# Side-chain changes in a minibinder against an Amycolatopsis transcriptional regulator

The target was the anaerobic benzoate catabolism transcriptional regulator of Amycolatopsis sp. YIM 10, possibly represented by a single domain. The binder was a helical, 63-residue minibinder.

Target sequence: MLPMTQEEGALDSLVRKRIRALRVAQGWSLEELAGRAHLSQSSLSRIENGQRRLALDQLVTLARALDTTLDQLVENAADDVVISPMNHGTHGLSWPMKGDPAMSVMRRRLTEPPPDNPAKMRAHPGREWMVVLSGTAVLMLGHRRFRVETNQAAEFPTMMPHAIGAEGGPCDVMFIFDRDARRGHRENGDADS

Starting binder: MTPEERFLRAVIRWSVHLLREEVGDPSEEILDELAERVERNIGESPQAVDDVVDEFIASIRSS

This is the structural model for those sequences.
């Protein structure tokens, strides 16, 4: 038996645990995933339990069957401590929260005031937290108006009609919101928050 | 990072894992060479990368 480092054993165990967790999340039996991945049920069981070597070809096949990506399966949080933003142009920057993929982090520069009319605001499931990094923001929650100054924060349920804009010049705002809020934005095809 | 860059990084990470399972604690030079060979072959297929890893392991054991 070849020697294995503690870090090596941790990655192997993590990947196999992720395969099992994704299968269970889909509601699939061992038989169902094995069929999709062209494996026997006993082979998949041994793969999940660390009793069989997992070649790259098999891992890629399992990732596809589980509707995920190879990088999500083999990602090691310790190796990916520094996170680079995704650039959305005028919509700002975003960062994944890999330890909690249900959360999104976004930074925007706001230059325009928010709309006053709730009919022009957005509402969707979820919660949102924000902090003003510079300048002054205005948060509208229905007909209520809140000034949020530099270093102040606000937290609110996004089922309330809401809009956020700038007052007295540009402001930079950092947003954190959950997956339900993110899903609502994507389904409507709008990044307005 | 692009999807292609994420895929390459993931393939290298797992290939290094497979190497360590067989030969233990390889030198940095050996890891760099494996990564280079994986990158040259990533456009083929996952099986081609598995073959590259197996060939590489065999070459180390015969040295």
């Amino acid at each position: 038996m070849l020697p294995m480092t503690q870090e090596e054993g941790a990655l192997d165990s993590l990947v196999r645990k992720r395969i099992r967790a994704l299968r269970v999340a889909q509601g699939w039996s061992l038989e169902e995933l094995a069929g999709r991945a062209h494996l026997s049920q006993s082979s998949l069981s041994r793969i999940e339990n660390g009793q069989r070597r997992l070649a790259l070809d098999q891992l890629v096949t399992l990732a596809r069957a589980l509707d995920t990506t190879l990088d999500q399966l083999v990602e090691n949080a310790a190796d990916d401590v520094v996170i680079s933003p995704m650039n959305h142009g005028t919509h700002g920057l975003s960062w994944p929260m890999k330890g909690d993929p249900a959360m999104s982090v976004m930074r925007r520069r706001l230059t325009e005031p928010p709309p006053d009319n709730p009919a022009k605001m957005r509402a969707h499931p979820g919660r949102e937290w924000m902090v003003v990094l510079s300048g002054t923001a205005v948060l509208m929650l229905g007909h209520r108006r809140f000034r949020v100054e530099t270093n102040q924060a606000a937290e609110f349920p996004t089922m309330m009609p809401h809009a956020i804009g700038a007052e007295g010049g540009p402001c930079d705002v950092m947003f954190i919101f959950d997956r339900d809020a993110r899903r609502g934005h994507r389904e409507n095809g709008d990044a307005d928050s | 990072m692009t999807p292609e860059e994420r895929f390459l990084r993931a393939v290298i990470r797992w290939s290094v894992h497979l190497l360590r399972e067989e030969v233990g604690d390889p030198s940095e030079e050996i890891l760099d060479e494996l990564a280079e060979r994986v990158e040259r072959n990533i456009g083929e297929s996952p099986q081609a990368v598995d073959d590259v890893v197996d060939e590489f392991i065999a070459s180390i054991r015969s040295s």

The target's site was largely helical, with a hydrophobic surface formed by L11, V15, L54, L56, L59, V60, L70 and V74. Around it lay the acidic E8, D12, D57 and D71, and a loop carrying R53. The binder met this surface with its first and third helices.

All structures were computed, and every statement about binding is a prediction from a modeled interface rather than a measurement. Each variant was compared with the parent sequence, meaning the best design up to that point.

## 1. R9K and E22R

The variant carrying R9K and E22R was predicted to bind worse and was dropped. In the binder's first helix, R9 had formed a salt bridge with target D80, whereas K9 made no lasting contact. Position 22, previously without a partner, now placed a positive charge near target R53, where repulsion may have contributed.

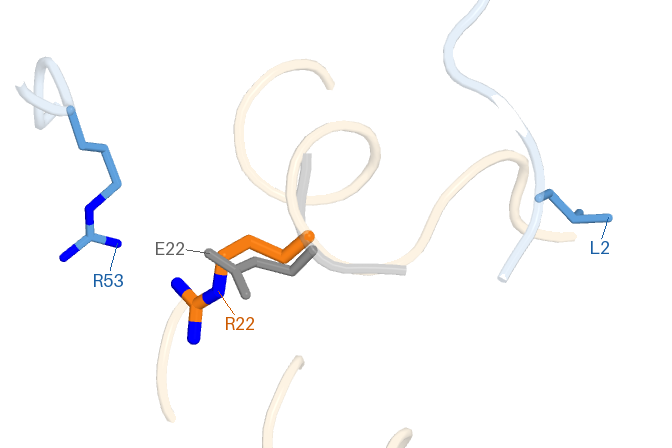
Binder change E22R near target L2 and R53, with the old side chain in gray, the new one in orange and target residues in blue. Throughout, dashed lines are the polar contacts of just the one model drawn; the text goes by what most predictions agree on, which may be fewer bonds.

## 2. H17R and E22Q

With H17R and E22Q, predicted binding was worse, and the parent sequence stayed. Binder H17 had rested against target E8 and D12 and hydrogen-bonded to D12, but R17 lay against target L11 instead. Q22 found no partner. The binder shifted, losing the hydrogen bond from its W14 to the target L54 backbone and the bridge from its R9 to target D80. The longer arginine may have fitted the histidine's place poorly.

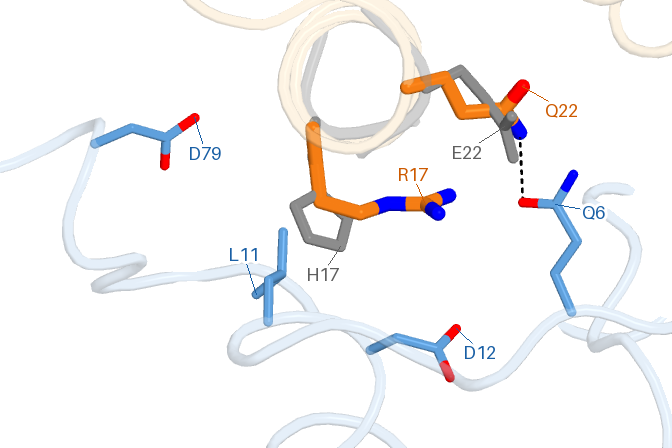
H17R and E22Q with target Q6, L11, D12 and D79, the old binder laid onto the new pose.

## 3. F7H and E21M

Together, F7H and E21M were predicted to bind better, and both entered the parent sequence. Binder H7 kept the phenylalanine's contact with target L70. Binder E21 had held a negative charge near target D12, whereas the neutral M21 lay against target M4. Trading repulsion for a hydrophobic contact plausibly helped, although neither change was tested alone. The bridge from binder R9 to target D80 disappeared here too, so it was apparently dispensable.

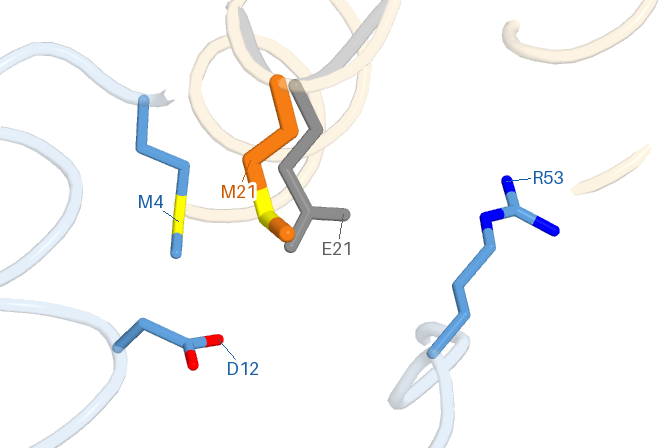
E21M with target M4, D12 and R53.

## 4. W14S and M21A

Predicted binding was far worse with W14S and M21A, which were discarded. Binder W14 had spread across target L11, V15, L54, L56 and L59 and hydrogen-bonded to the L54 backbone, while binder M21 had touched target M4. The variant could not be placed reliably on the target. Serine offers almost none of tryptophan's nonpolar surface, making W14S the likelier cause.

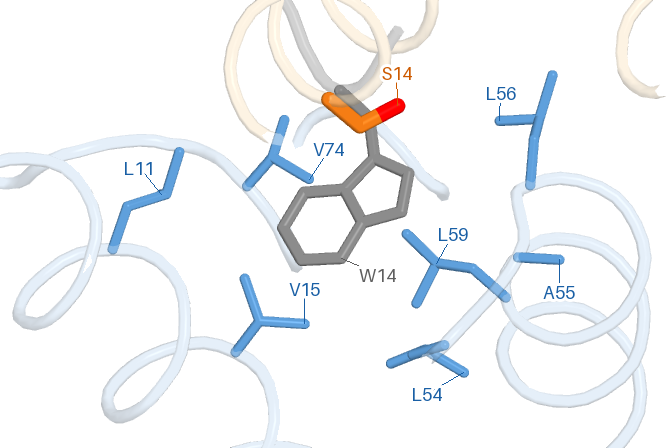
W14S with target L11, V15, L54, L56 and L59, the variant laid onto the earlier design's pose.

## 5. H7Y and A10E

The H7Y and A10E variant was predicted to bind far worse and was rejected. Binder Y7 still touched target L70, and binder E10 added target V74 to the alanine's contacts with L70 and D71. However, binder V11 lost its contact with target L70. A carboxylate between hydrophobic residues and an aspartate was probably costly, and the larger side chains may have crowded this part of the helix.

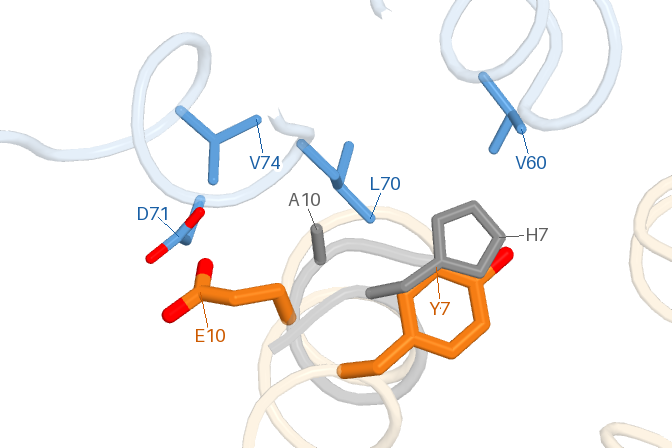
H7Y and A10E with target V60, L70, D71 and V74.

## 6. M1L and L18R

M1L with L18R gave far worse predicted binding, leaving the parent sequence unchanged. Binder position 1 stayed clear of the target. Binder L18 had only grazed target residues R53 to L56, but R18 brought a like charge close to R53. The salt bridge between binder D54 and target R53 was lost, and binder D50 came near the acidic target D57. The arginine probably disturbed the charge pairing around this loop.

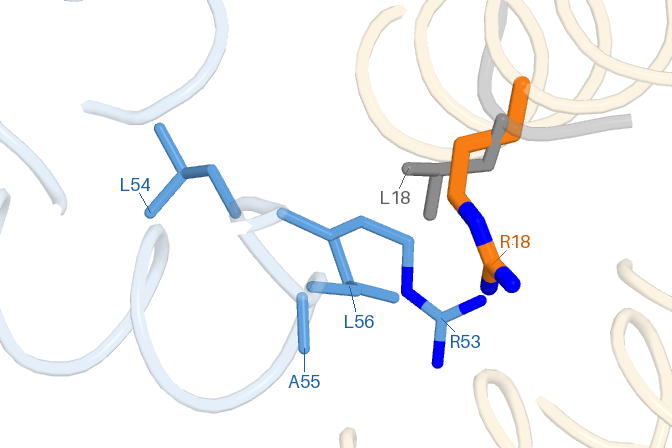
L18R with target R53, L54, A55 and L56.

## 7. E22F and D50N

The pair E22F and D50N was predicted to bind far worse and was not kept. In the binder's third helix, D50 had accepted hydrogen bonds from the backbone of target L56 and D57, of which N50 kept only the bond to L56. Binder P46 also lost contact with target L56. New contacts from binder F22 to target M1, and from the binder M21 backbone to target L2, did not compensate. A carboxylate may suit these backbone NH groups better than an amide does.

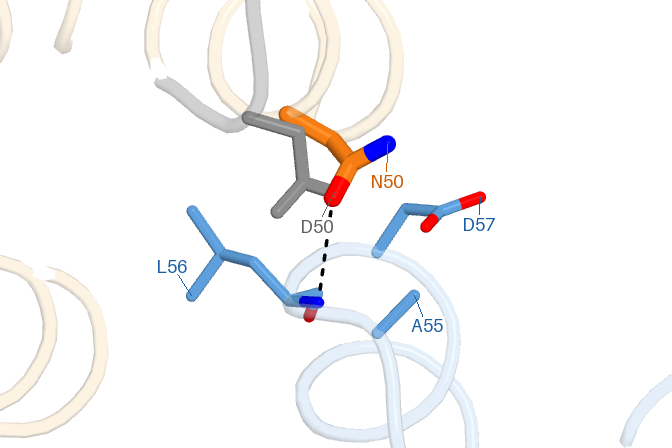
D50N with target A55, L56 and D57.

## 8. L18I and S59R

The variant with L18I and S59R was predicted to bind better and became the parent sequence. Where the leucine had only brushed the target's loop, binder I18 settled against target R53 and A55. Binder position 59 had no persistent contact before or after. The contacts therefore pointed to the branched shape of isoleucine, although an indirect effect of S59R remained possible.

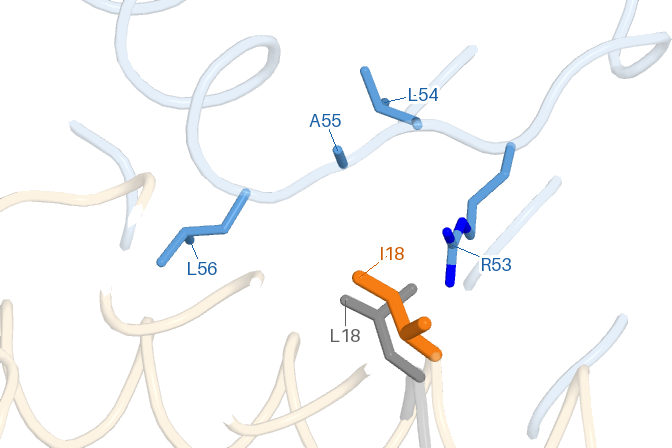
L18I with target R53, L54, A55 and L56.

## 9. A10E and V11I

Combining A10E with V11I made predicted binding far worse, and neither was retained. Binder A10 had sat against target L70 and D71, and binder V11 against target L56 and L70. No dependable pose emerged for the variant. Extra bulk at both positions, with a negative charge facing D71, may have kept the helix from seating.

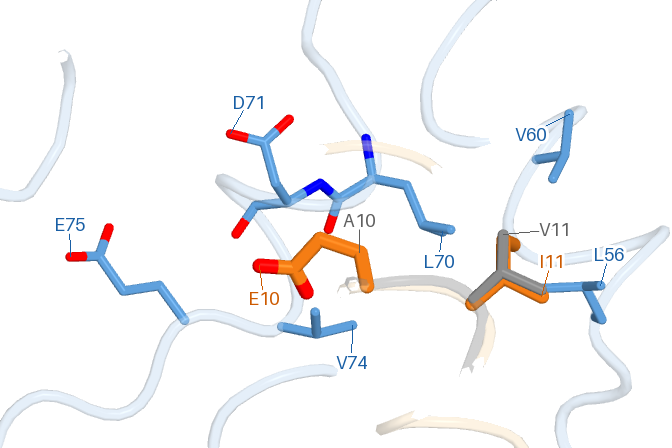
A10E and V11I with target L56, L70, D71 and V74, the variant laid onto the earlier design's pose.

## 10. A10L and R13Y

A10L and R13Y were also predicted to bind far worse and were set aside. Binder L10 kept the contacts with target L70 and D71, and binder Y13 engaged target L11 and V74, where the arginine had only skimmed L11. Binder E22 gained a salt bridge with target R53. Yet binder R6 lost target D71, and binder H7 and V11 lost target L70. This suggested that bulk at position 10, even uncharged, pushed neighboring residues off the surface, though Y13 could also have contributed.

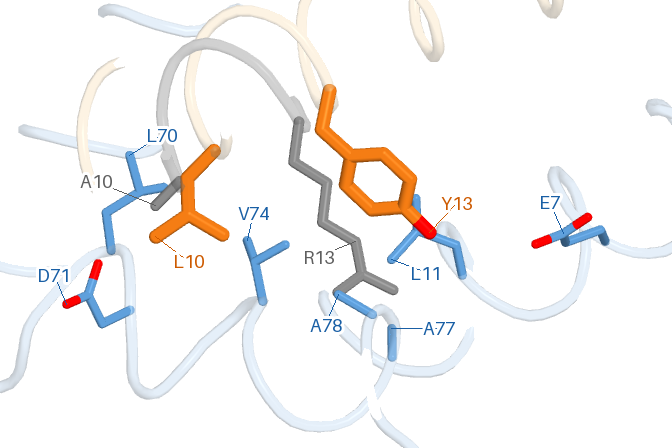
A10L and R13Y with target L11, L70, D71 and V74.

## 11. Q47N and D50W

For Q47N with D50W, the prediction was far worse binding, so the parent sequence stood. Binder Q47 had made only slight contact with target D57, while binder D50 had bonded to the backbone of target L56 and D57. The variant's position on the target was uncertain. Tryptophan is much larger than aspartate and cannot accept those hydrogen bonds, so D50W was the more probable cause.

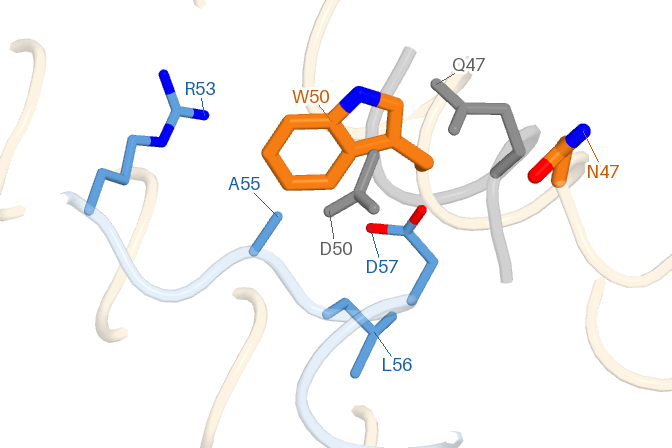
Q47N and D50W with target R53, A55, L56 and D57.

## 12. I18E and D50Y

The variant bearing I18E and D50Y was predicted to bind far worse and was discarded. Binder E18 gained a salt bridge with target R53 and a hydrogen bond to the target L56 backbone. Binder Y50 touched target L56 and D57 but lacked the aspartate's backbone bonds. Binder V11 and P46 both lost target L56, and P46 also lost D57. The new polar contacts apparently could not offset the loosened packing around L56.

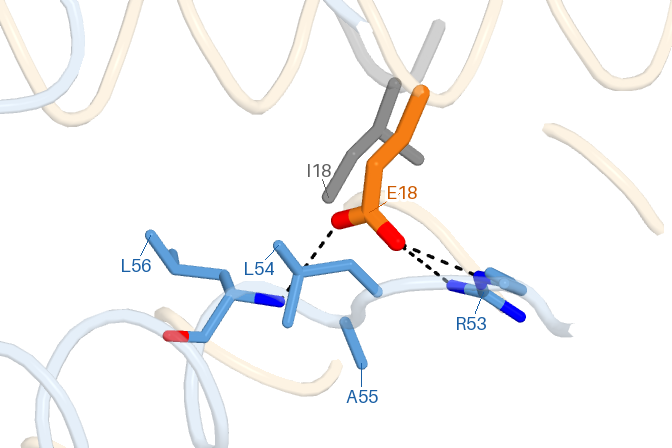
I18E with target R53, L54, A55 and L56.

## 13. W14V and P46D

Predicted binding became far worse with W14V and P46D, and both were dropped. Binder V14 reached target L56, L59 and L70 but gave up the tryptophan's contacts with L11, V15, L54 and V74, along with its backbone hydrogen bond. Binder D46 kept the proline's contacts with target L56, D57 and V60, though it placed an acid beside D57. A small hydrophobic residue seemed insufficient to fill the space at position 14.

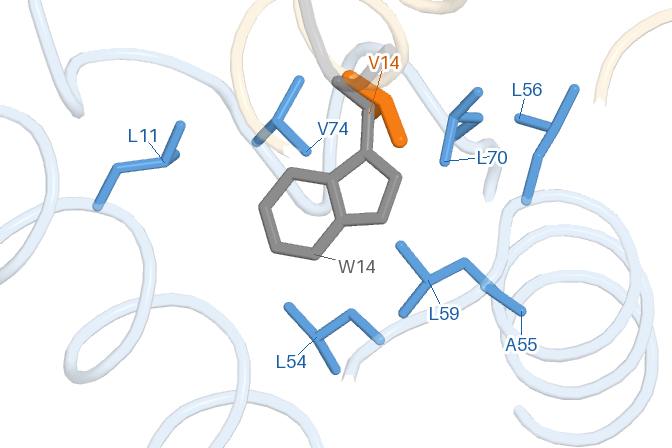
W14V with target L11, L54, L56, L59, L70 and V74.

## 14. H17R and I18L

H17R combined with I18L was predicted to bind far worse and was not adopted. Binder H17 had hydrogen-bonded to target E8 and D12 and touched L11. R17 stayed near both acids but bonded only to the E8 backbone. Binder L18 again merely grazed the target's loop, giving up the isoleucine's closer fit against R53 and A55. Both losses probably mattered.

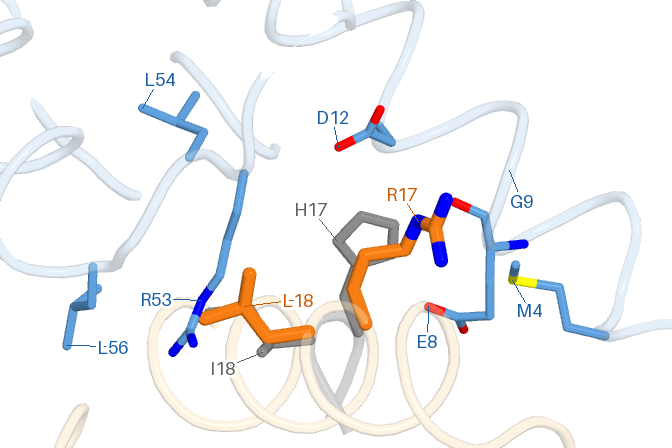
H17R and I18L with target E8, D12, R53, L54 and L56.

## 15. A10E and I57Q

With A10E and I57Q, the binder was predicted to bind far worse, and the parent sequence was kept. No credible placement on the target was found. Binder I57 had been only marginally in contact with target R53, whereas binder A10 had faced target L70 and D71 directly. The recurring A10E was the stronger suspect, although a polar residue at 57 might also have weakened the binder's fold.

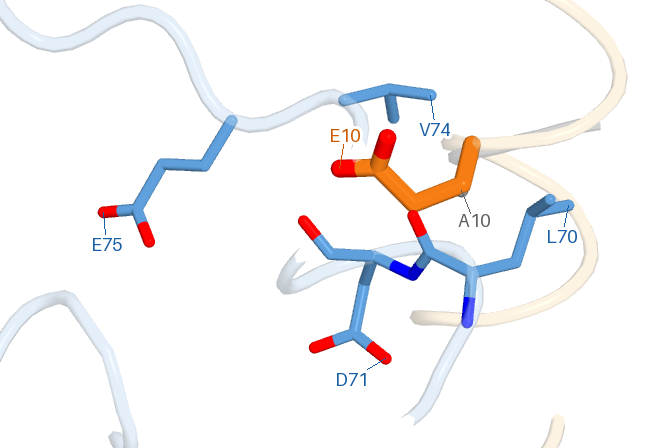
A10E with target L70, D71, V74 and E75, the variant laid onto the earlier design's pose.

## 16. H7R and Q47F

The changes H7R and Q47F led to far worse predicted binding and were rejected. Binder H7 had rested on target L70, but R7 made only glancing contact with L70 and V60. Binder F47 moved closer to target D57 than the glutamine had. A flexible, charged side chain probably covered L70 poorly, though these modest differences did not fully explain the size of the decline.

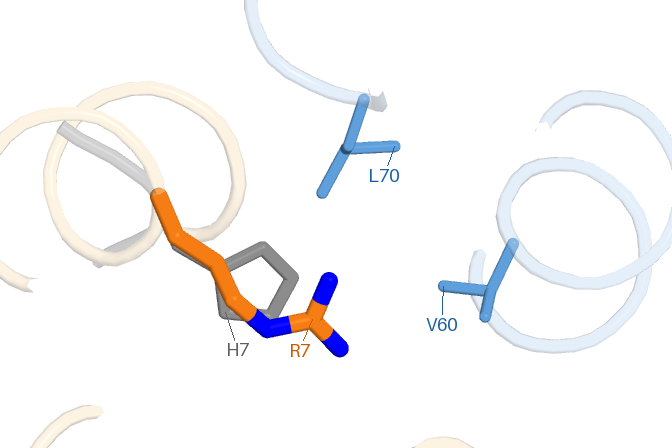
H7R with target V60 and L70.

## 17. R6F and H17R

The R6F and H17R variant was predicted to bind far worse and was not carried forward. Binder R6 had formed a salt bridge with target D71, whereas F6 lay against target P96, K98 and P101. Binder H7 switched from target L70 to D71, and binder A10 also lost L70. Binder R17 touched target E8 and D12 without the histidine's hydrogen bonds. Polar anchors were thus lost at both ends of the helix's contact face, which may explain the result.

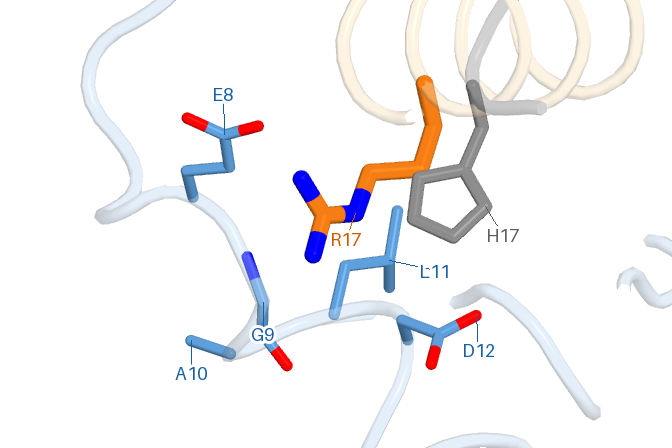
H17R with target E8, G9, A10, L11 and D12.

## 18. V11A and V38T

V11A together with V38T was predicted to bind better, and both joined the parent sequence. Binder A11 kept the valine's contact with target L56 but not with L70, and binder R13 came to rest against target V74. Position 38, in the binder's second helix, stayed away from the target. The smaller, helix-favoring alanine may have let the first helix seat more comfortably, but the two changes were not separated.

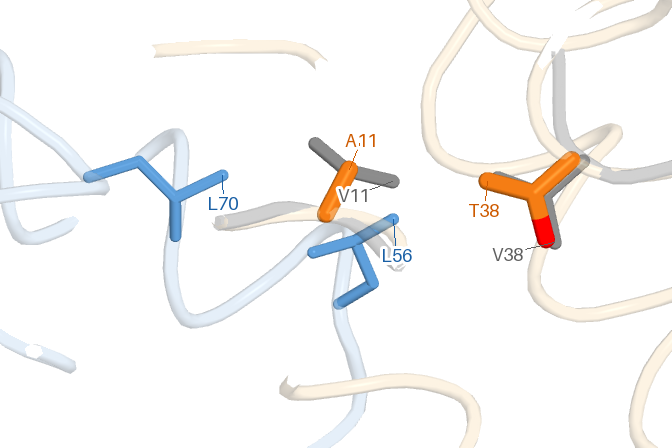
V11A and V38T with target L56 and L70, the old binder laid onto the new pose.

## The resulting design

Variant 18 was the best overall. It carried F7H, V11A, L18I, E21M, V38T and S59R, and was predicted to bind far better than the starting binder, with a confidently modeled interface.

Final binder: MTPEERHLRAAIRWSVHILRMEVGDPSEEILDELAERTERNIGESPQAVDDVVDEFIARIRSS

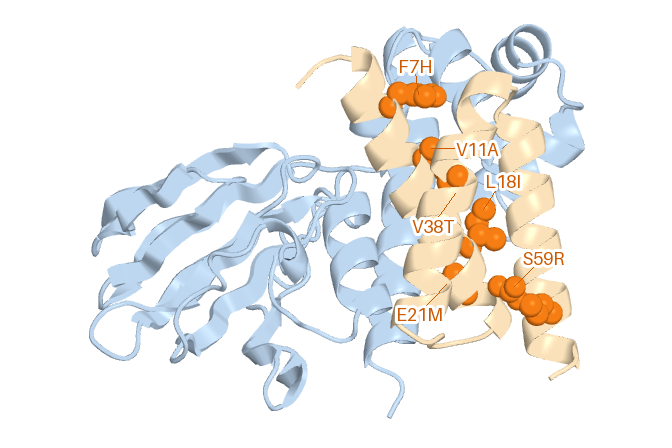
The final complex, with the target in pale blue, the binder in pale orange and side chains that differ from the start as orange spheres.

## What the predictions favored

Because changes came in pairs, the preferences at single positions were inferences. The predictions favored a large aromatic residue at binder position 14, where tryptophan covered the target's hydrophobic surface and bonded to the target L54 backbone. They also favored aspartate at binder position 50, accepting hydrogen bonds from the backbone of target L56 and D57, with binder P46 and V49 resting on L56 nearby.

Along the binder's first helix, the preferred residues were histidine at 7 against target L70, alanine at 10 and 11, histidine at 17 between target E8 and D12, isoleucine at 18 against the target's loop, and a neutral methionine at 21. Salt bridges lined the rim, joining binder R6 to target D71, binder R20 to target E8, and binder E22 and D54 to target R53.

The predictions argued against shrinking binder W14, replacing binder D50, adding bulk or charge at position 10, placing arginine at 7, 17 or 18, and setting like charges near target R53 or D12. New peripheral contacts did not rescue variants that disturbed the packing on target L56 and L70.